A surface tyrosine near the end of a helix is the most distinctive feature of this site on the target, ASCH domain-containing protein. Its aromatic ring sits among leucines, an isoleucine and several prolines, with charged residues at the margins. No binding measurement underlies what follows: structures and outcomes alike were computed.

Target sequence: MKAITLKDSPDPWATLIEYGIKTIETRTWSTKYRGDLLICASKSSKTPNAGKAVCVVEVYDCRPMTPADENAARCDIYPNAFSWRLRNLRWLSEKFSVTGQLSIYEVEIPEGIRIYRPGFKELLDHPDYL

Starting binder sequence: DKLKKKALAKLAKQISNKKEAFKRKLQRAYEEGSKAAIKEFTDFLRKFFAFLVKSEELVEAGDYAALLALADDSDSDDDNQ

A model of the two together, with the target as the first chain:
């Protein structure tokens, strides 16, 4: 599966995607990639997600960032920013360790890990978070 | 041993309280969708993660006096209920 690494501290960017609060990821580079994207948290993050695959999203659009994107991205616009539009949020039955790389990279999802769509109640009552 | 038991019990209590606060703030962010509600949830996440990381460090170090002090301080921070 294609993967990308985000920081999760001091701002919890990867966690905000995991809970559907952040639906736009921003980068100073664009991509033509469309499809499933494994969201990973940087090992340097001071959070429980540090160095792990966190969730799966679908990248369905990528265009230059505009001020209208700031709320969904949970950050202010900056020079040369591109908005990566995310949807189809799914969770992993177990978060697993990943050696992060720059840009988009390949990760083999371990056998026995299920990828599933959380519901509103399931999001609030996630048994394996924390 | 008594200090360890007291500190771990208080930690478990505070984690439970913070998980309930997490659920309430996330629900508010979903229902309102406001910049203020989302900021409150984000600020809570930063504090909660800092608490979890620090508590794990203190447990690994066996510093149960500091752990109890950490858990007692977090009581005042959870008054958003």

That tyrosine is the target's Tyr19. In the starting design, an 81-residue minibinder, helix 1 laid Phe22 and Leu26 against it, while Tyr30 hydrogen-bonded to its backbone. Helix 2 covered the target's Pro12, Thr15 and Leu16, mainly with Phe41, Thr42, Leu45 and Phe49. Each round edited the parent, meaning the best design so far.

## Round 1

Leu45→Phe and Val53→His, both on helix 2, were together predicted to impair binding severely, so the parent stayed as it was. Leu45 had packed against the target's Pro12 and Thr15, and Val53 had only grazed Lys46 and Thr47. Neither new side chain could be placed reliably. The bulkier phenylalanine may have been too large for the space leucine filled.

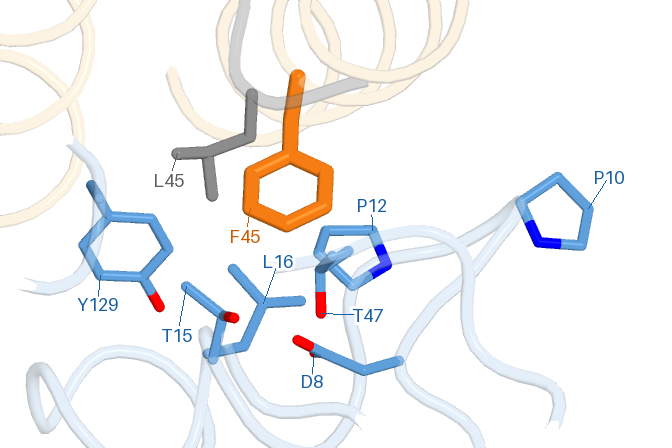
Leu45→Phe, with the old side chain gray, the new one orange and the target's Pro12, Thr15 and Leu16 among the residues in blue. Here and below, any dashes link polar atoms that lie close in one sampled model; the text follows the consensus of the predictions, so the two can differ.

## Round 2

Lys25→Tyr and Val53→Tyr were predicted to improve binding, and both were carried into the parent. Residue 25, on helix 1, made no steady contact before or after. At 53, tyrosine lay against the target's Lys46, which valine had scarcely reached. Its larger surface probably covered that lysine better, though the two edits were not separated. Phe22 also gained contact with the target's Pro127.

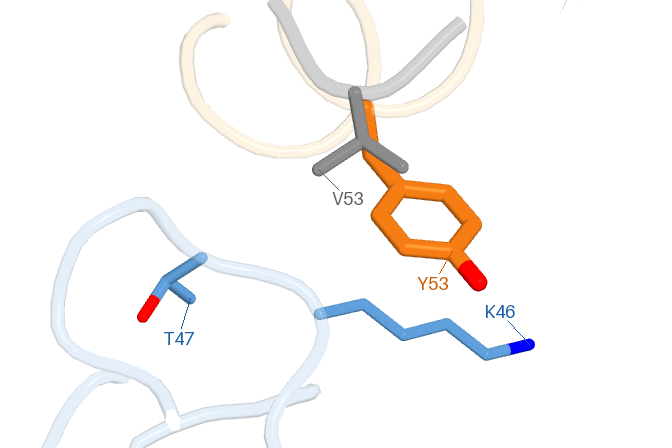
Val53→Tyr beside the target's Lys46 and Thr47.

## Round 3

With Thr42→Ile and Tyr53→Lys, the modelled interaction became much weaker, and the parent was kept. Residue 42 moved its contact from the target's Pro12 to Leu16. Lys53 still touched the target's Lys46, but this put two positive charges near each other, a likely cost. Elsewhere, Ile38 lost its contact with the target's Ile21.

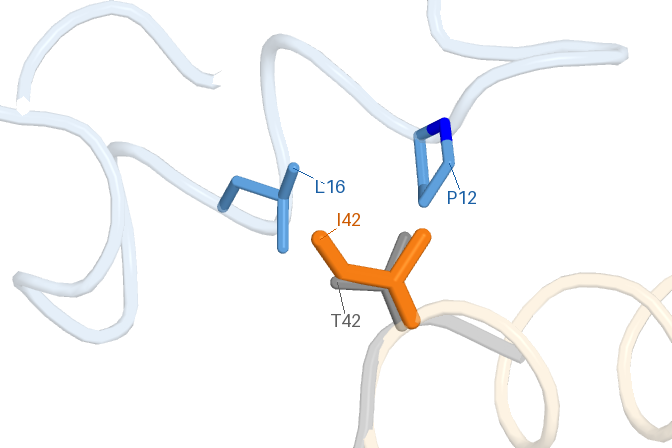
Thr42→Ile beside the target's Pro12 and Leu16.

## Round 4

Lys19→Gln and Phe22→Ile, on helix 1, were expected to hurt binding badly; neither was kept. Lys19 had lain along the target's Pro127 and Asp128, and Phe22 against Tyr19 and Pro127. No dependable position emerged for either replacement. One plausible reason is that isoleucine lacks the aromatic surface phenylalanine offered to Tyr19, but the glutamine may have contributed.

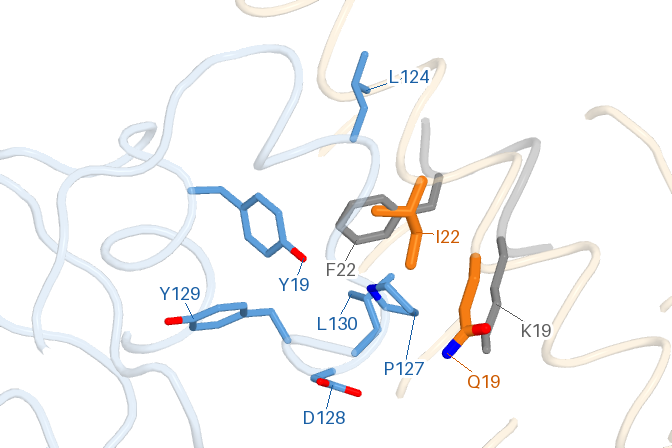
Lys19→Gln and Phe22→Ile near the target's Tyr19, Pro127 and Asp128.

## Round 5

The parent next received Lys23→Arg and Leu26→Ser, and was predicted to bind far worse, so it was left unchanged. Lys23 had paired its charge with the target's Asp125 while touching Leu124; Leu26 had filled space between Tyr19 and Leu124. The new contacts could not be modelled reliably. Since arginine keeps the positive charge, the small, polar serine on a greasy surface is the likelier problem.

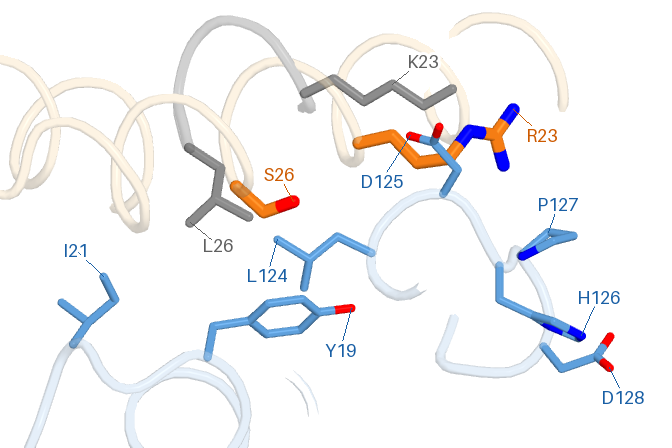
Lys23→Arg and Leu26→Ser near the target's Tyr19, Leu124 and Asp125.

## Round 6

Gln27→Phe and Tyr30→Trp were predicted to impair binding, and the parent stood. Phe27 settled on the target's Phe120, where glutamine had merely brushed Leu124. Trp30 kept the hydrogen bond to Tyr19's backbone and the contacts with Phe120, Leu123 and Leu124, but lost Ile21. Two larger aromatic side chains may have crowded this stretch of helix 1.

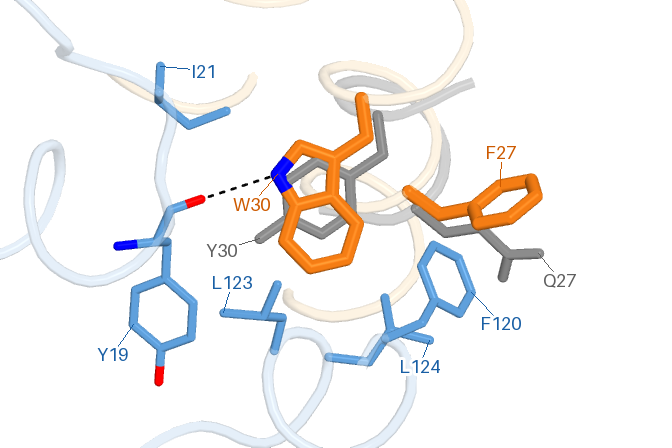
Gln27→Phe and Tyr30→Trp near the target's Tyr19, Ile21, Phe120 and Leu123.

## Round 7

A large loss of predicted binding followed Arg46→Tyr and Leu52→Pro, both on helix 2, and neither was adopted. Arg46 had formed a salt bridge with the target's Asp11 and rested on Pro10; Leu52 had made only marginal contact with Pro48. Neither replacement had a trustworthy modelled position. Tyrosine cannot supply arginine's charge, and proline tends to disrupt helices, so either could account for the loss.

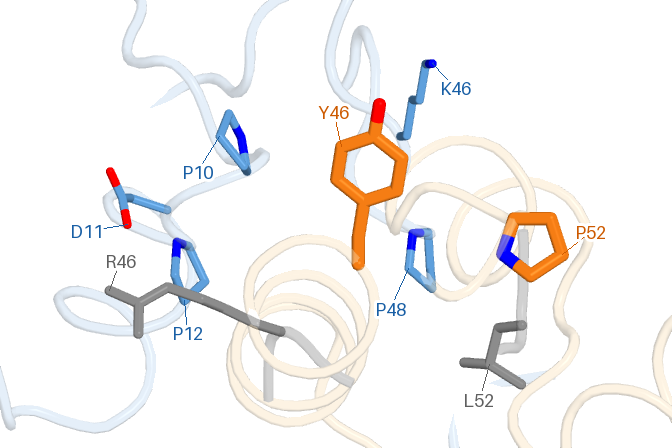
Arg46→Tyr and Leu52→Pro, laid onto the earlier design's pose, near the target's Asp11 and Pro48.

## Round 8

Ile38→Tyr and Leu45→Ala were expected to hurt binding greatly, and the parent was retained. Ile38, near the start of helix 2, had touched the target's Ile21 and Arg74, while Leu45 had covered Pro12 and Thr15. The new side chains had no reliable placement. Alanine is probably too small to replace the leucine's hydrophobic cover, although the tyrosine's share is unknown.

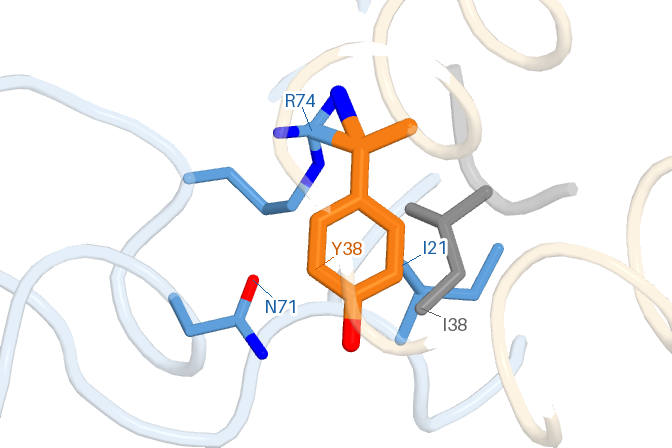
Ile38→Tyr near the target's Ile21, Asn71 and Arg74.

## Round 9

Ala29→Gly, on helix 1, and Tyr53→Thr, on helix 2, left the modelled interaction much weaker; the parent did not change. Ala29 had made slight contact with the target's Ile21, and Tyr53 had packed against Lys46. Neither replacement was placed dependably. Threonine offers less surface to Lys46, and glycine makes a helix more flexible, so the cause remains open.

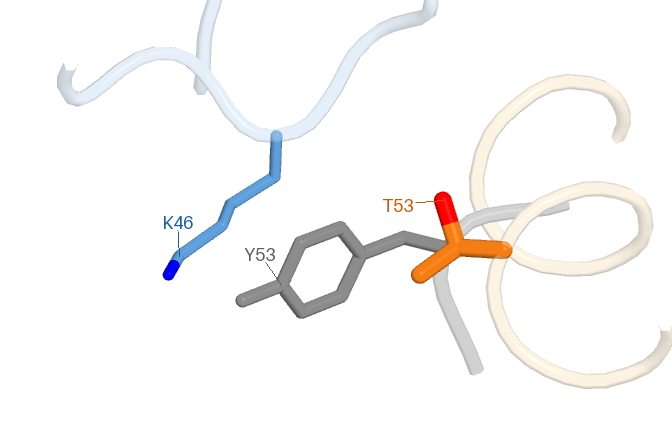
Tyr53→Thr beside the target's Lys46.

## Round 10

Phe22→Tyr and Leu45→Tyr were predicted to bind far worse than the parent, which was kept. Tyr45 gained hydrogen bonds to the target's Asp8, including its backbone, and touched Pro10, Pro12, Thr15 and Thr47. But the whole pose shifted: residue 22 left Tyr19 and Pro127 for Tyr129 and Leu130, and Tyr30 lost its hydrogen bond to Tyr19's backbone. The added polar contacts probably did not repay that displacement.

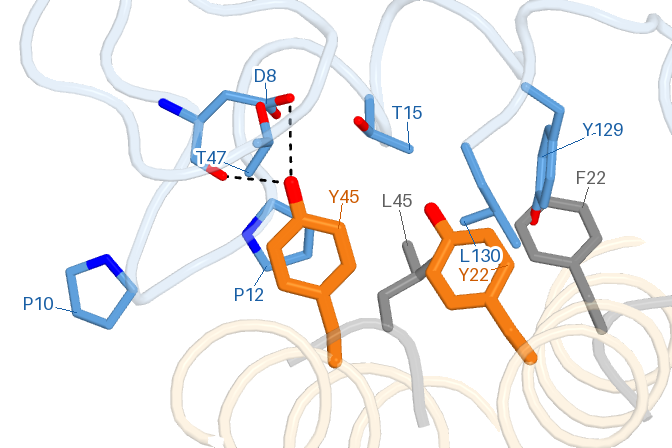
Phe22→Tyr and Leu45→Tyr near the target's Asp8, Pro12, Tyr129 and Leu130.

## Round 11

Gln27→Ile and Thr42→Leu were predicted to impair binding severely, so the parent carried on unaltered. Ile27 packed against the target's Leu124, and Leu42 held Pro12 while adding Leu16. Tyr30, however, lost contact with Leu124, and Lys19 with Pro127. The edited positions themselves gained hydrophobic contact, so the contacts do not explain the size of the loss.

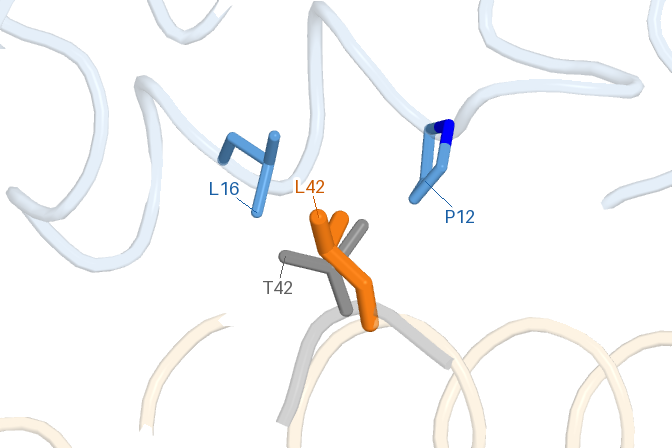
Thr42→Leu beside the target's Pro12 and Leu16.

## Round 12

Ile38→Lys and Tyr53→Lys were together expected to hurt binding greatly, and neither entered the parent. Lys38 hydrogen-bonded to the backbone of the target's Ile21 and to Asn71, and still packed near Arg74. Lys53, by contrast, lost steady contact with the target's Lys46. Repulsion between like charges is a plausible reason for that loss, but the round did not isolate it.

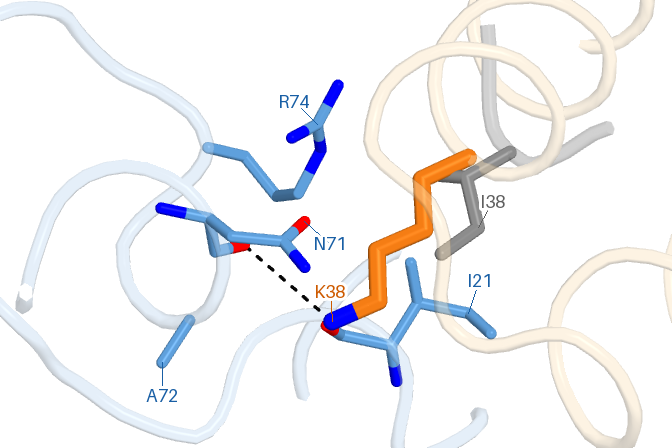
Ile38→Lys near the target's Ile21, Asn71 and Arg74.

## Round 13

The pair Lys23→Asn and Phe41→Trp came out far worse in predicted binding, and the parent stayed in place. Lys23 had its salt bridge with the target's Asp125, and Phe41 its packing against Leu16 and Ile21. Neither new side chain could be positioned with confidence. Asparagine carries no charge to pair with Asp125, while tryptophan is bulkier than phenylalanine; either change may have been harmful.

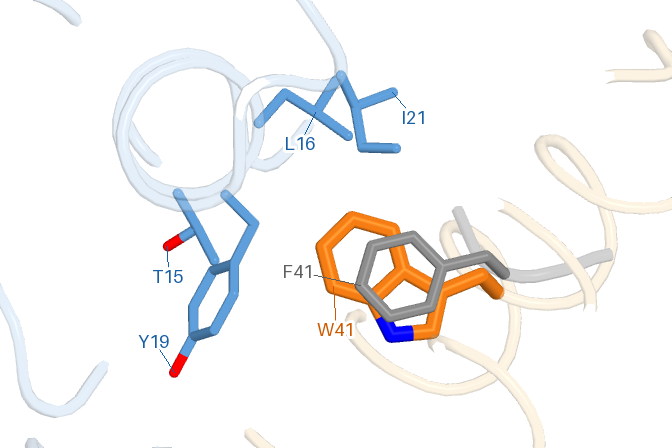
Phe41→Trp near the target's Leu16, Tyr19 and Ile21.

## Round 14

Lys23→Leu and Arg46→Lys were predicted to weaken binding by a wide margin; the parent was unchanged. Leu23 gave up the salt bridge to the target's Asp125 and packed against Leu123, Pro127 and Leu130. Lys46 preserved the salt bridge to Asp11. Losing the charge at 23 is thus the more likely cause, though Lys19 and Phe22 also lost contact with Pro127.

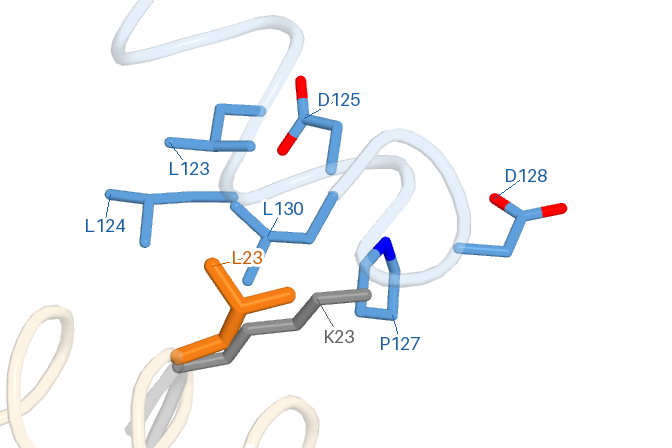
Lys23→Leu near the target's Leu123, Asp125, Pro127 and Leu130.

## Round 15

Leu26→Val and Arg46→His were expected to hurt binding severely, and neither was retained. Leu26 had packed against the target's Tyr19 and Leu124, and Arg46 had bridged to Asp11. No reliable placement was found for either newcomer. Valine is shorter than leucine and may fill the space between Tyr19 and Leu124 less well, but the weaker charge of histidine could also matter.

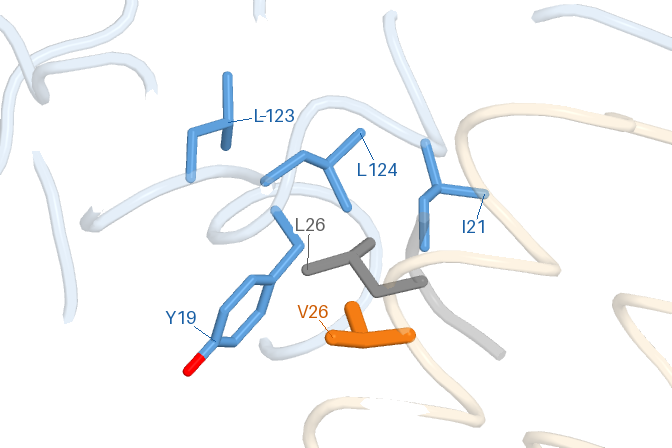
Leu26→Val near the target's Tyr19, Leu123 and Leu124.

## Round 16

Ile15→Asn, on helix 1, and Ile38→Lys were predicted to improve binding, and both joined the parent. Asn15 touched the target's Leu130, where isoleucine had made no steady contact. Lys38 packed against Ile21, Asn71 and Arg74 and hydrogen-bonded to Ile21's backbone. Its polar end probably suits this mixed surface better than isoleucine. Gly33's backbone also hydrogen-bonded to Asn71.

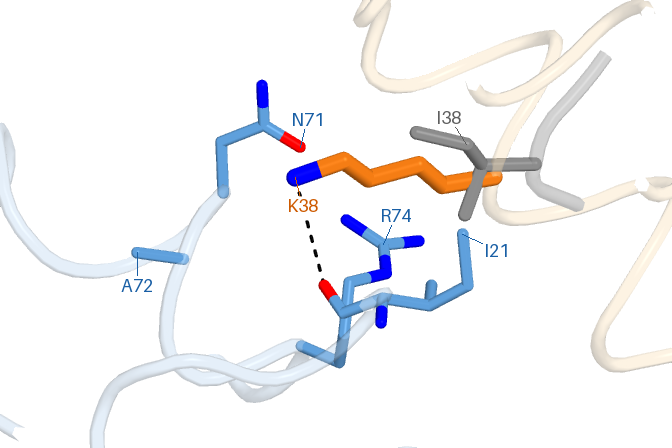
Ile38→Lys near the target's Ile21, Asn71 and Arg74.

## Round 17

Tyr30→Ile and Phe48→Met were predicted to help binding, and both were carried forward. Ile30 gave up the hydrogen bond to Tyr19's backbone and the contacts with Ile21 and Phe120, packing instead on the target's Leu123. Met48 packed against Tyr129 and Leu130, where phenylalanine had made only light contact with Pro127 and Tyr129. The gain at 48 may have outweighed the losses at 30, but the edits were not tested apart.

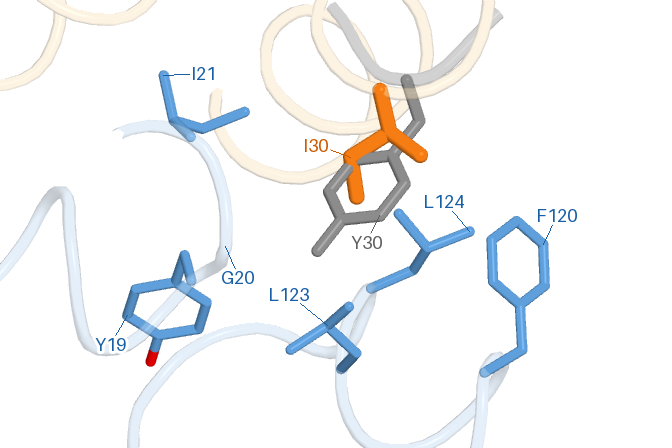
Tyr30→Ile near the target's Tyr19, Ile21, Phe120 and Leu123.

## Round 18

Phe49→Tyr and Tyr53→Arg left predicted binding essentially unchanged, and the parent was not replaced. Tyr49 formed hydrogen bonds with the target's Thr15 and Tyr129 but lost Pro12. Arg53 still packed against Lys46, despite their like charges. The new hydrogen bonds may have been offset by that charge conflict.

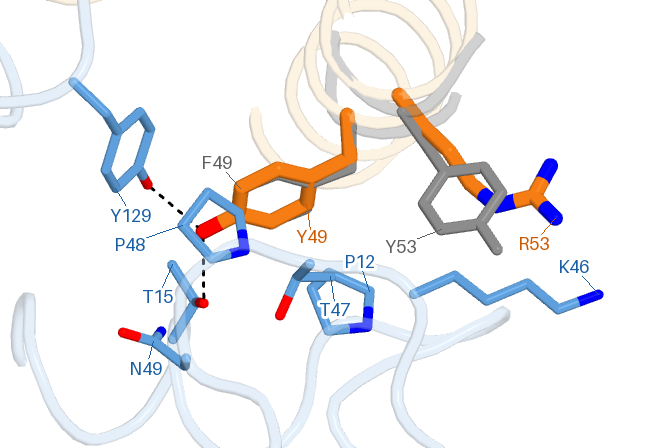
Phe49→Tyr and Tyr53→Arg near the target's Thr15, Lys46 and Tyr129.

## Round 19

Leu45→Ser and Arg46→Lys were predicted to impair binding, so the parent again stood. Leu45 had packed against the target's Pro12, Thr15 and Leu16; Ser45 barely reached Pro12. Lys46 kept the salt bridge to Asp11 and added contact with Pro12. The loss therefore probably came from placing a small, polar side chain at 45.

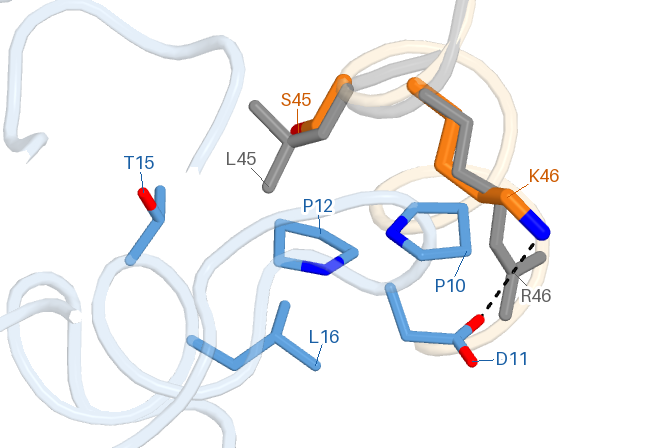
Leu45→Ser and Arg46→Lys near the target's Asp11, Pro12, Thr15 and Leu16.

## The best design

The best design overall was the parent left by Round 17, predicted to bind far better than the starting design. It carried Ile15→Asn, Lys25→Tyr, Tyr30→Ile, Ile38→Lys, Phe48→Met and Val53→Tyr.

Best binder sequence: DKLKKKALAKLAKQNSNKKEAFKRYLQRAIEEGSKAAKKEFTDFLRKMFAFLYKSEELVEAGDYAALLALADDSDSDDDNQ

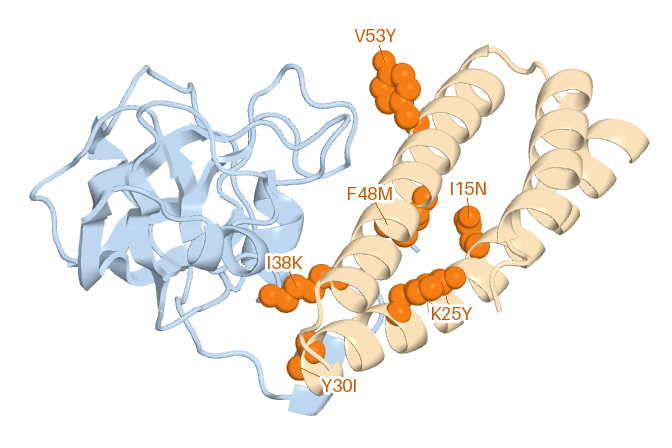
The whole complex, target pale blue and binder pale orange, with side chains that differ from the starting design as orange spheres.

## What this target wants from a binder

The predictions favor a hydrophobic core across both binder helices. On helix 1, Phe22 and Leu26 cover the target's Tyr19; every replacement tried at either position came with a large predicted loss, always beside another edit. On helix 2, Leu45 covers Pro12, Thr15 and Leu16, and neither larger aromatic nor smaller side chains served there. Phe41 and Thr42 are also best left alone, on thinner evidence. Position 49 appears to accept phenylalanine or tyrosine.

Around that core, charge should match the target. A positive side chain at 46 suits Asp11, and arginine has the better record, though lysine kept the salt bridge. Lys23 could pair with Asp125 in earlier parents, but that contact is absent from the best design, so its importance is uncertain. Lysine at 38 suits Ile21's backbone and Asn71; it appeared in both a failed pair and a successful one. At 53, facing the target's Lys46, tyrosine is favored, lysine did poorly twice, and arginine made no clear difference.

At 30, isoleucine accompanied a gain and tryptophan a loss, so a hydrogen bond there seems dispensable. Methionine at 48 is promising but was not isolated. The predictions advise against small or polar replacements within the core, oversized aromatics at 45, and proline or glycine within the helices, the last on single, paired trials.